# Fitting an antibody to helix ends and loops

How can an antibody grip a surface that mixes greasy side chains, charged groups and exposed backbone? Nonpolar atoms benefit from burial, while polar atoms need new partners when they lose their water. A carboxymuconolactone decarboxylase-like domain-containing protein from the Terrabacteria group poses this problem where its helices give way to loops.

Target sequence: MTDRTPADAIRDRYRTTLGTVPQGVEDRLQLAGHLGRLPTEEALAALRHIVLTDNPLGPRIQQLVHFGQLLALNHPTPARIHARGALHTGATFTDLIGVTETALITAGVPAYALGTEIVAELVAAERT

Starting antibody Fv: VH: QITLKESGPTLVKPTQTLTLTCTVSGFSYHYPIDHWIRQPPGKALEWLGVIFSIGSTEYNAAFMSRLTITKDNSKNQVVLTMNNMDPVDTATYYCARGTVFIPYLLYWGQGTLVTVSS VL: DIQMTQSPSSLSASVGDRVTITCKASQDINNRLAWYQQKPGKAPKLLIYDATTRNTGVPDRFSGSGYGTDFTFTISSLQPEDIATYFCQQAYDLVWTFGQGTKLEIK

Co-folded model of the target and the binder:
Amino acid sequence: MTDRTPADAIRDRYRTTLGTVPQGVEDRLQLAGHLGRLPTEEALAALRHIVLTDNPLGPRIQQLVHFGQLLALNHPTPARIHARGALHTGATFTDLIGVTETALITAGVPAYALGTEIVAELVAAERT
Amino acid sequence: QITLKESGPTLVKPTQTLTLTCTVSGFSYHYPIDHWIRQPPGKALEWLGVIFSIGSTEYNAAFMSRLTITKDNSKNQVVLTMNNMDPVDTATYYCARGTVFIPYLLYWGQGTLVTVSS
Amino acid sequence: DIQMTQSPSSLSASVGDRVTITCKASQDINNRLAWYQQKPGKAPKLLIYDATTRNTGVPDRFSGSGYGTDFTFTISSLQPEDIATYFCQQAYDLVWTFGQGTKLEIK
């Protein structure tokens, strides 16, 4: 029987909110564990838990807000993660397109193009 | 192609807990949206709740104190648990599935009549 | 919860008639409205979603319209196989509600 570590609890929280542990998070957790700096990661995970799961918007709307913000900031990898997170929490492709169209107004064609690319990828993956 | 089937007891005594299992077969989506609905004989449909692919749920407030929906993705099963059954809970129980393309009750099981009586 | 009120609760019509059923929401639900057909002893079947879109395989005689709070379901020329109870359902929020149903009979 393997004992659970504080890092395992953090991984569980990312799986709950995102459906996966992003590689950047895994790399950061391993580094923090090796260098004795997990308290920072524990504090961050606790803050994320409150914001992402006890938020008055609820998980679906919050993931959609994340997706739109990351489109406007042009961060493709996190945007993909949060698009999938939105689908995992009750959003639909129509919702993702609505966020993408809103990002066109806010941040222009580059944000819109990124969003449509991401939604098309997810549609294709789901139709297999 | 996609088939949903409800299974479980058809007769339950008052105060007992009902457990129904919806087994989904055929091609499955990465982001299924699974619902439980019931229909008392001769009456309207009542939505009970939904479970999303990550396992989060939303429930009809009238039932939420005694209702739990869970899922087992490895078995393609969605489970309804309803505590403290009463004769007024006699109904046909359905599972239904929506998709992230059509997020309505697109696929339905055949339904199972659950009778609650002594 | 968003209340859905259907009218009428029952109706009889002749083959070939135009049949209209209405559904009213207690608040604005945009176009997030579905219509289901339930034949006796069977599970419901999705006919119309997003207020106006016919599901695959649904005959052209079935149509939906409306936006906001007032929605209409129409059968343009009633057929004998259309004997059923029809339900509207809002999908605007995550907590869903059905109308009470409209029982349709052929004279």
């Amino acid at each position: 029987m393997t004992d659970r570590t504080p890092a395992d609890a953090i991984r569980d929280r990312y799986r709950t909110t995102l459906g996966t542990v992003p590689q950047g998070v895994e790399d950061r957790l391993q580094l923090a564990g090796h260098l004795g700096r997990l308290p920072t990661e524990e504090a961050l995970a606790a803050l994320r838990h409150i914001v992402l799961t006890d938020n008055p918007l609820g998980p679906r709307i919050q993931q959609l807000v994340h997706f739109g913000q990351l489109l406007a900031l042009n961060h493709p990898t996190p945007a993909r993660i949060h698009a999938r997170g939105a689908l995992h929490t009750g959003a639909t492709f129509t919702d993702l397109i609505g966020v993408t169209e809103t990002a066109l107004i806010t941040a222009g064609v580059p944000a819109y193009a990124l969003g449509t690319e991401i939604v098309a990828e997810l549609v294709a993956a789901e139709r297999t | 192609q996609i088939t949903l089937k409800e299974s479980g007891p058809t007769l339950v005594k008052p105060t007992q807990t009902l457990t129904l299992t919806c087994t989904v077969s055929g091609f499955s989506y990465h982001y299924p949206i699974d619902h439980w609905i019931r229909q008392p004989p001769g009456k309207a449909l009542e939505w009970l709740g939904v479970i999303f692919s990550i396992g989060s749920t939303e429930y009809n407030a009238a039932f939420m104190s005694r209702l739990t929906i869970t899922k087992d993705n490895s078995k393609n099963q969605v489970v309804l648990t309803m505590n403290n059954m009463d004769p007024v809970d006699t109904a046909t129980y359905y599972c239904a599935r929506g998709t992230v393309f059509i997020p309505y009750l697109l696929y339905w099981g055949q339904g199972t009549l659950v009778t609650v009586s002594s | 919860d968003i209340q859905m009120t259907q009218s009428p609760s029952s109706l009889s019509a002749s083959v070939g008639d135009r049949v209209t059923i209405t559904c009213k929401a207690s608040q604005d639900i945009n176009n997030r409205l579905a219509w289901y057909q339930q034949k006796p002893g069977k599970a419901p079947k999705l006919l119309i979603y997003d207020a106006t879109t016919r599901n695959t395989g649904v005959p052209d005689r079935f149509s939906g319209s409306g936006y906001g709070t007032d929605f209409t379901f129409t059968i343009s020329s009633l057929q004998p196989e259309d004997i059923a109870t029809y339900f509207c359902q809002q999908a605007y929020d995550l907590v869903w509600t059905f109308g009470q149903g409209t029982k349709l009979e052929i004279k």

All structures and outcomes here are computed predictions, and none is measured in an assay. Antibody residues carry H: for the heavy chain or L: for the light chain, while target residues have no prefix. Numbering is sequential along each chain. Each round is compared with the parent sequence, the best design up to that point.

## The heavy-chain loops

What does H:Y31→L/H:S56→L do in CDR-H1 and CDR-H2? The modelled interaction gets weaker. In the parent, H:Y31 rests against the target's helical L87 and H88, while H:S56 only grazes T89. The variant cannot be placed reliably. Losing the broad aromatic ring may matter, but the two replacements are not separated.

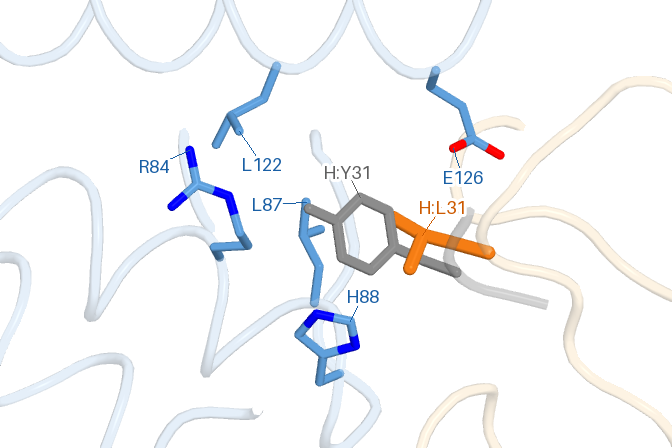
H:Y31→L near target L87 and H88, with the old side chain gray, the new one orange and target residues blue. These views use one predicted model apiece and draw its polar contacts as dashes; the text counts only contacts that most of the models share.

How does H:F101→H fare in CDR-H3? The calculation disfavors it. Phenylalanine lies against target F93, V123, E126 and R127. Histidine is smaller and more polar and may fill that space poorly, although there is no dependable pose to confirm this.

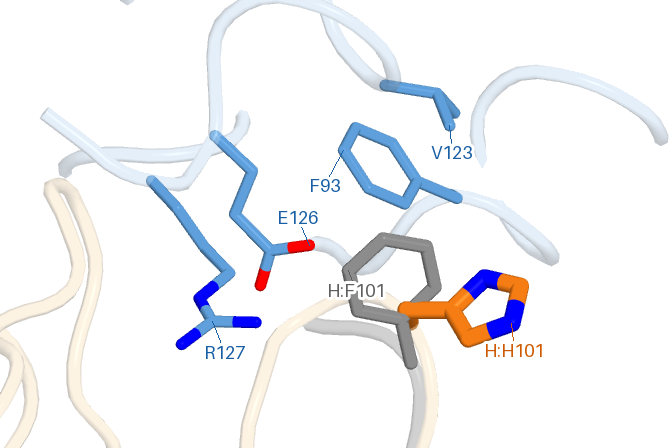
H:F101→H with target F93, V123, E126 and R127.

What about H:Y31→D alone? This variant is expected to be a weaker binder. Its placement is uncertain, but a short, charged aspartate is probably a poor substitute for a ring covering target L87 and H88.

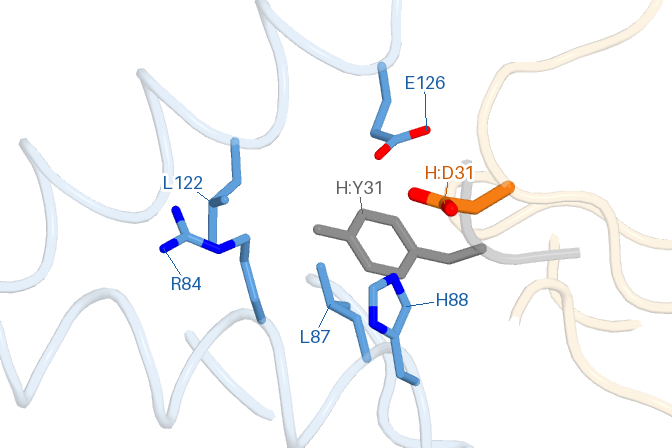
H:Y31→D with target R84, L87 and H88.

Does H:H30→Y/H:S53→E help? The pair is inferior by the score. In the parent, H:H30 hydrogen-bonds to target E126, and H:S53 to target H88. Larger side chains could disturb either link, but no trustworthy pose emerges to show which suffers.

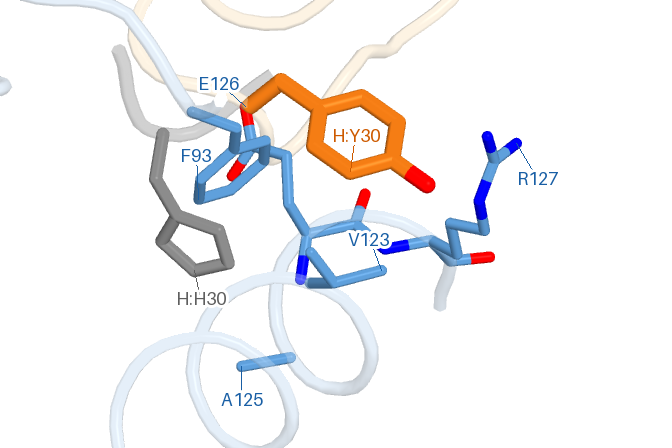
H:H30→Y, overlaid on the parent's pose, near target A125, E126 and R127.

What follows from H:V100→P in CDR-H3? The modelled interaction gets stronger, and this variant becomes the parent sequence. Like valine, proline sits against target L87 and F93 and makes a backbone hydrogen bond with F93. H:Y31 also gains contact with target R84. Proline lacks an amide hydrogen, but its carbonyl still accepts hydrogen bonds, and its ring may hold the loop in a suitable shape.

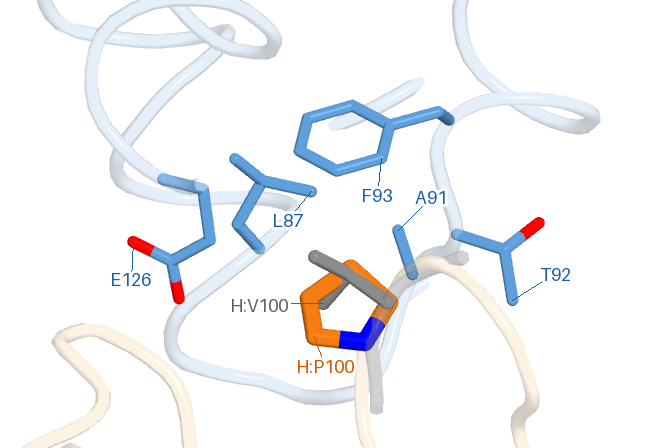
H:V100→P with target L87, T92 and F93.

## Around target H88, T89 and G90

How is H:Y31→K/H:F52→Y received? It is expected to be a much weaker binder. The parent's H:Y31 touches target R84, L87, H88 and E126, while H:F52 covers T89 and G90. The variant has no reliable placement. Lysine would bring positive charge near R84 as well as removing the ring, though neither replacement can be blamed alone.

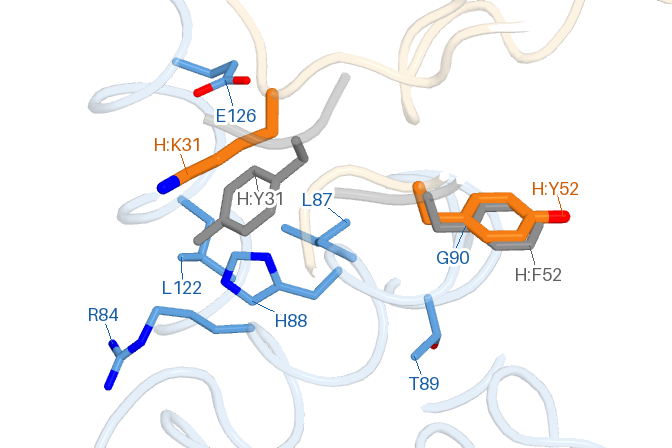
H:Y31→K/H:F52→Y, overlaid on the parent's pose, with target R84, L87, H88, T89 and G90.

What does H:F52→Q do by itself? The modelled interaction weakens. Glutamine still reaches target T89 but loses G90, and new packing between H:S53 and target H88 does not compensate. Glycine leaves its backbone exposed, and a flat ring probably covers it better than a flexible amide.

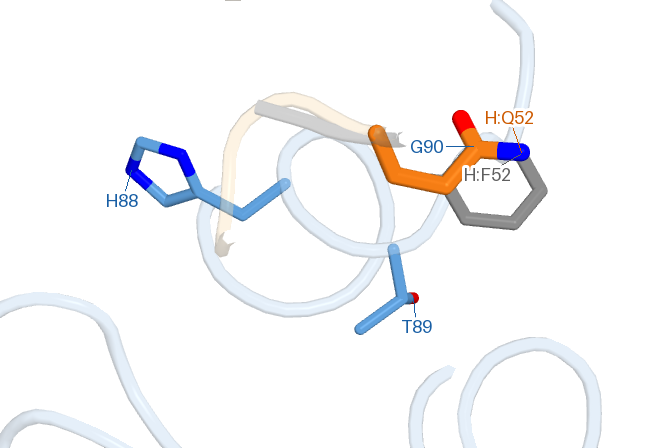
H:F52→Q with target H88, T89 and G90.

Where does H:F52→Y/H:S53→V stand? It is disfavored by the calculation. Tyrosine preserves contact with target T89 and G90, but valine merely leans on H88, where serine makes hydrogen bonds, including to the backbone. H:F101 also loses target V123. The missing serine hydroxyl is a plausible cause, though it is not isolated here.

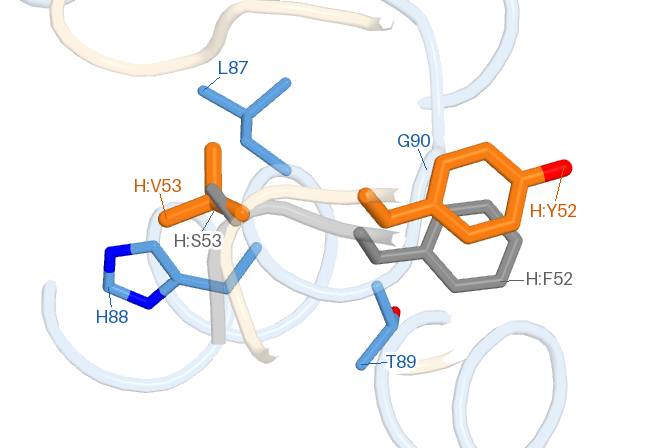
H:F52→Y/H:S53→V with target H88, T89 and G90.

And H:Y29→F/H:S53→Q? By the score, this variant is inferior to the parent. Phenylalanine settles against target E126, which tyrosine only brushes. Glutamine touches and hydrogen-bonds to target H88 but gives up serine's bonds to its backbone. This suggests that polarity alone is insufficient at H:53 and that length matters too.

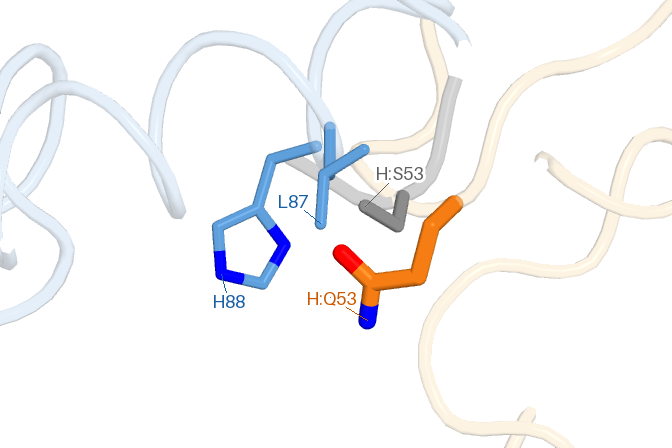
H:S53→Q with target L87 and H88.

## The target's C-terminal tail

What happens with H:F101→Y? A weaker binder is expected. Tyrosine keeps target F93 but loses V123, E126 and R127, and H:H30 no longer packs against E126. The added hydroxyl may fit poorly at the tip of a rigid ring, shifting the tail.

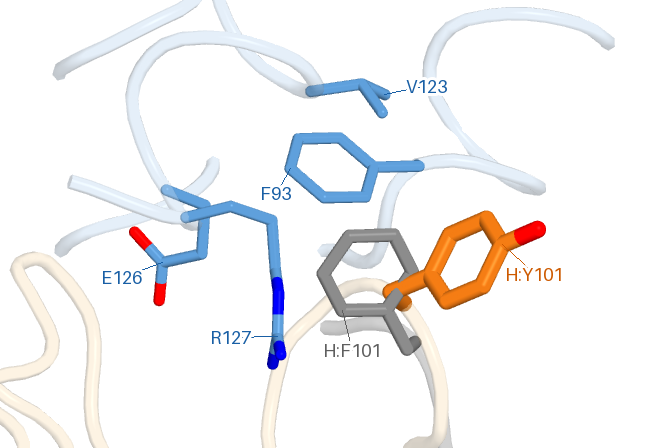
H:F101→Y with target F93, V123, E126 and R127.

How does H:S28→N/H:F101→R compare? The calculation favors it, and both replacements enter the parent sequence. Arginine gives up target V123 and R127, but stays against F93 and forms a salt bridge with E126. Its long hydrocarbon stem and charged tip seem suited to this mixed patch.

In CDR-H1, H:N28 makes a backbone-to-backbone hydrogen bond with target T128, where serine has no lasting contact. H:F27 and H:Y29 pick up R127, and the backbone bond between H:H30 and E126 now joins both main chains. Either replacement, or both, could account for the gain.

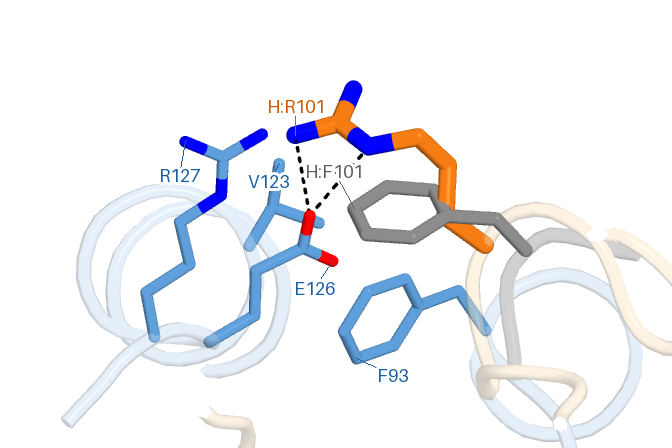
H:F101→R with target F93, V123, E126 and R127.

What comes of H:H30→T/L:L94→Y, in CDR-H1 and CDR-L3? The variant is superior by the score, so both are carried forward. Threonine retains histidine's backbone bond with target E126 and its contact with T128, and adds hydrogen bonds to the backbone of A125 and E126. Its short hydroxyl side chain may suit the peptide groups exposed at this helix end. Neither residue at L:94 touches the target consistently, so the contacts point toward threonine, but an indirect light-chain contribution remains possible.

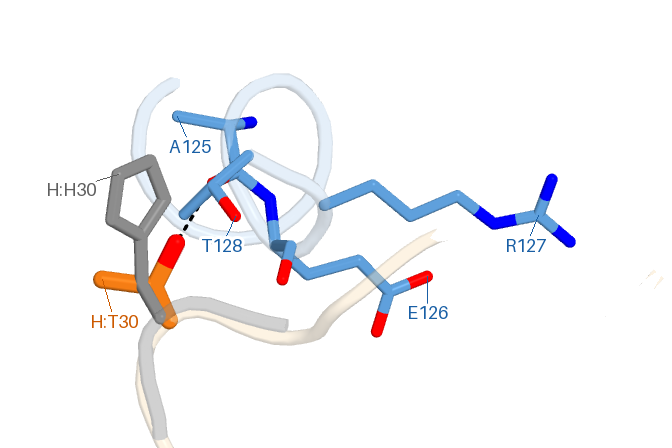
H:H30→T with target A125, E126, R127 and T128.

## Back to the stretch from target L87 to T92

Does H:I33→F in CDR-H1 make a difference? The modelled interaction is about unchanged, and the parent keeps isoleucine. Phenylalanine presses on target G90, which isoleucine scarcely reaches, but H:T30 loses T128 and H:I54 loses T89. The gain and losses may cancel.

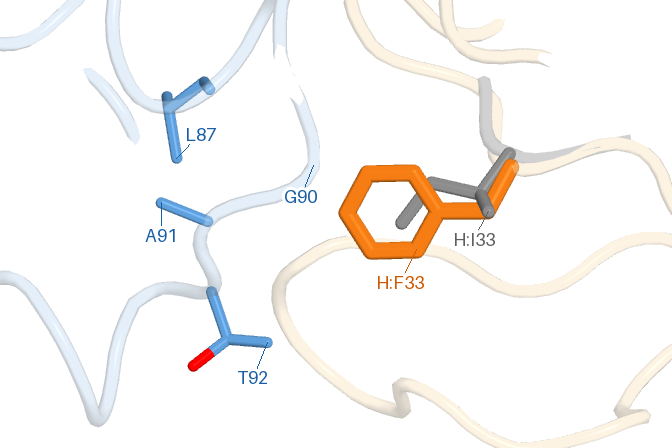
H:I33→F with target L87, G90, A91 and T92.

What is the effect of H:S53→K? It is strongly disfavored by the calculation. Lysine lies against target H88 without serine's hydrogen bonds. Elsewhere, H:T99 gains a hydrogen bond to E126, while H:T30 loses T128. This single replacement supports the inference that H:53 needs a small hydrogen-bonding side chain, consistent with the paired glutamate, valine and glutamine variants.

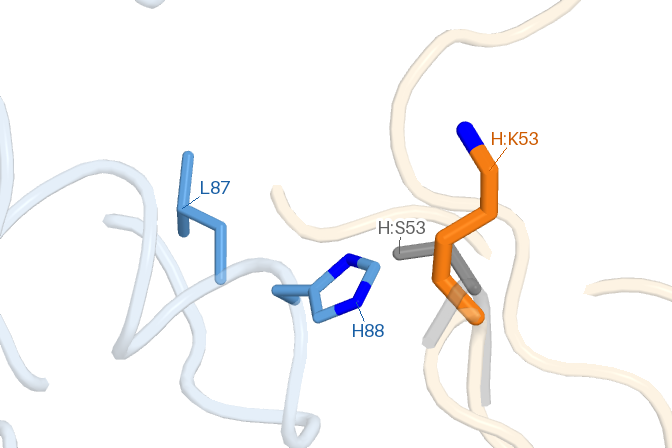
H:S53→K with target L87 and H88.

## The whole interface

The best design carries H:S28→N/H:H30→T/H:V100→P/H:F101→R/L:L94→Y. It is expected to be a far stronger binder than the start, and its interface is predicted with confidence.

Its sequence: VH: QITLKESGPTLVKPTQTLTLTCTVSGFNYTYPIDHWIRQPPGKALEWLGVIFSIGSTEYNAAFMSRLTITKDNSKNQVVLTMNNMDPVDTATYYCARGTPRIPYLLYWGQGTLVTVSS VL: DIQMTQSPSSLSASVGDRVTITCKASQDINNRLAWYQQKPGKAPKLLIYDATTRNTGVPDRFSGSGYGTDFTFTISSLQPEDIATYFCQQAYDYVWTFGQGTKLEIK

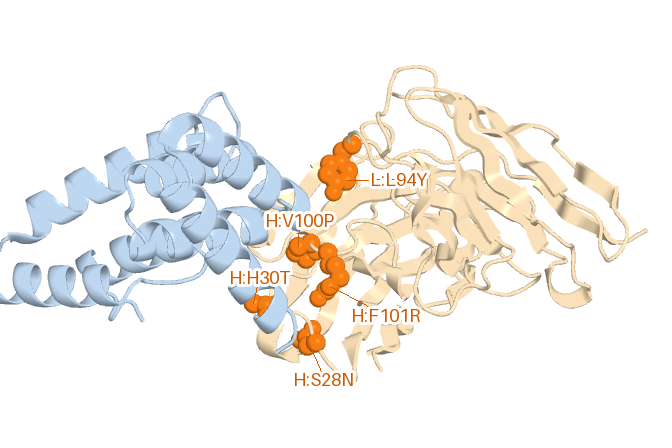
The final complex, with the target pale blue, the antibody pale orange and side chains that differ from the start as orange spheres.

The predictions favor a heavy-chain grip on two main regions. Around target L87 to F93, they favor aromatic rings at H:31 and H:52, a small serine at H:53 and proline at H:100. H:I54 and H:P103 also make contact here but are never varied. Along the tail, they favor threonine at H:30 for the exposed backbone, a backbone bond from H:N28, and arginine at H:101 spanning F93 and E126, although each arrives with a partner replacement.

The calculations argue against removing the rings at H:31 or H:52, enlarging H:53, or placing histidine or tyrosine at H:101. Overall, they favor flat rings over the shallow surface, short hydroxyl side chains beside exposed backbone, and a positive charge within reach of target E126.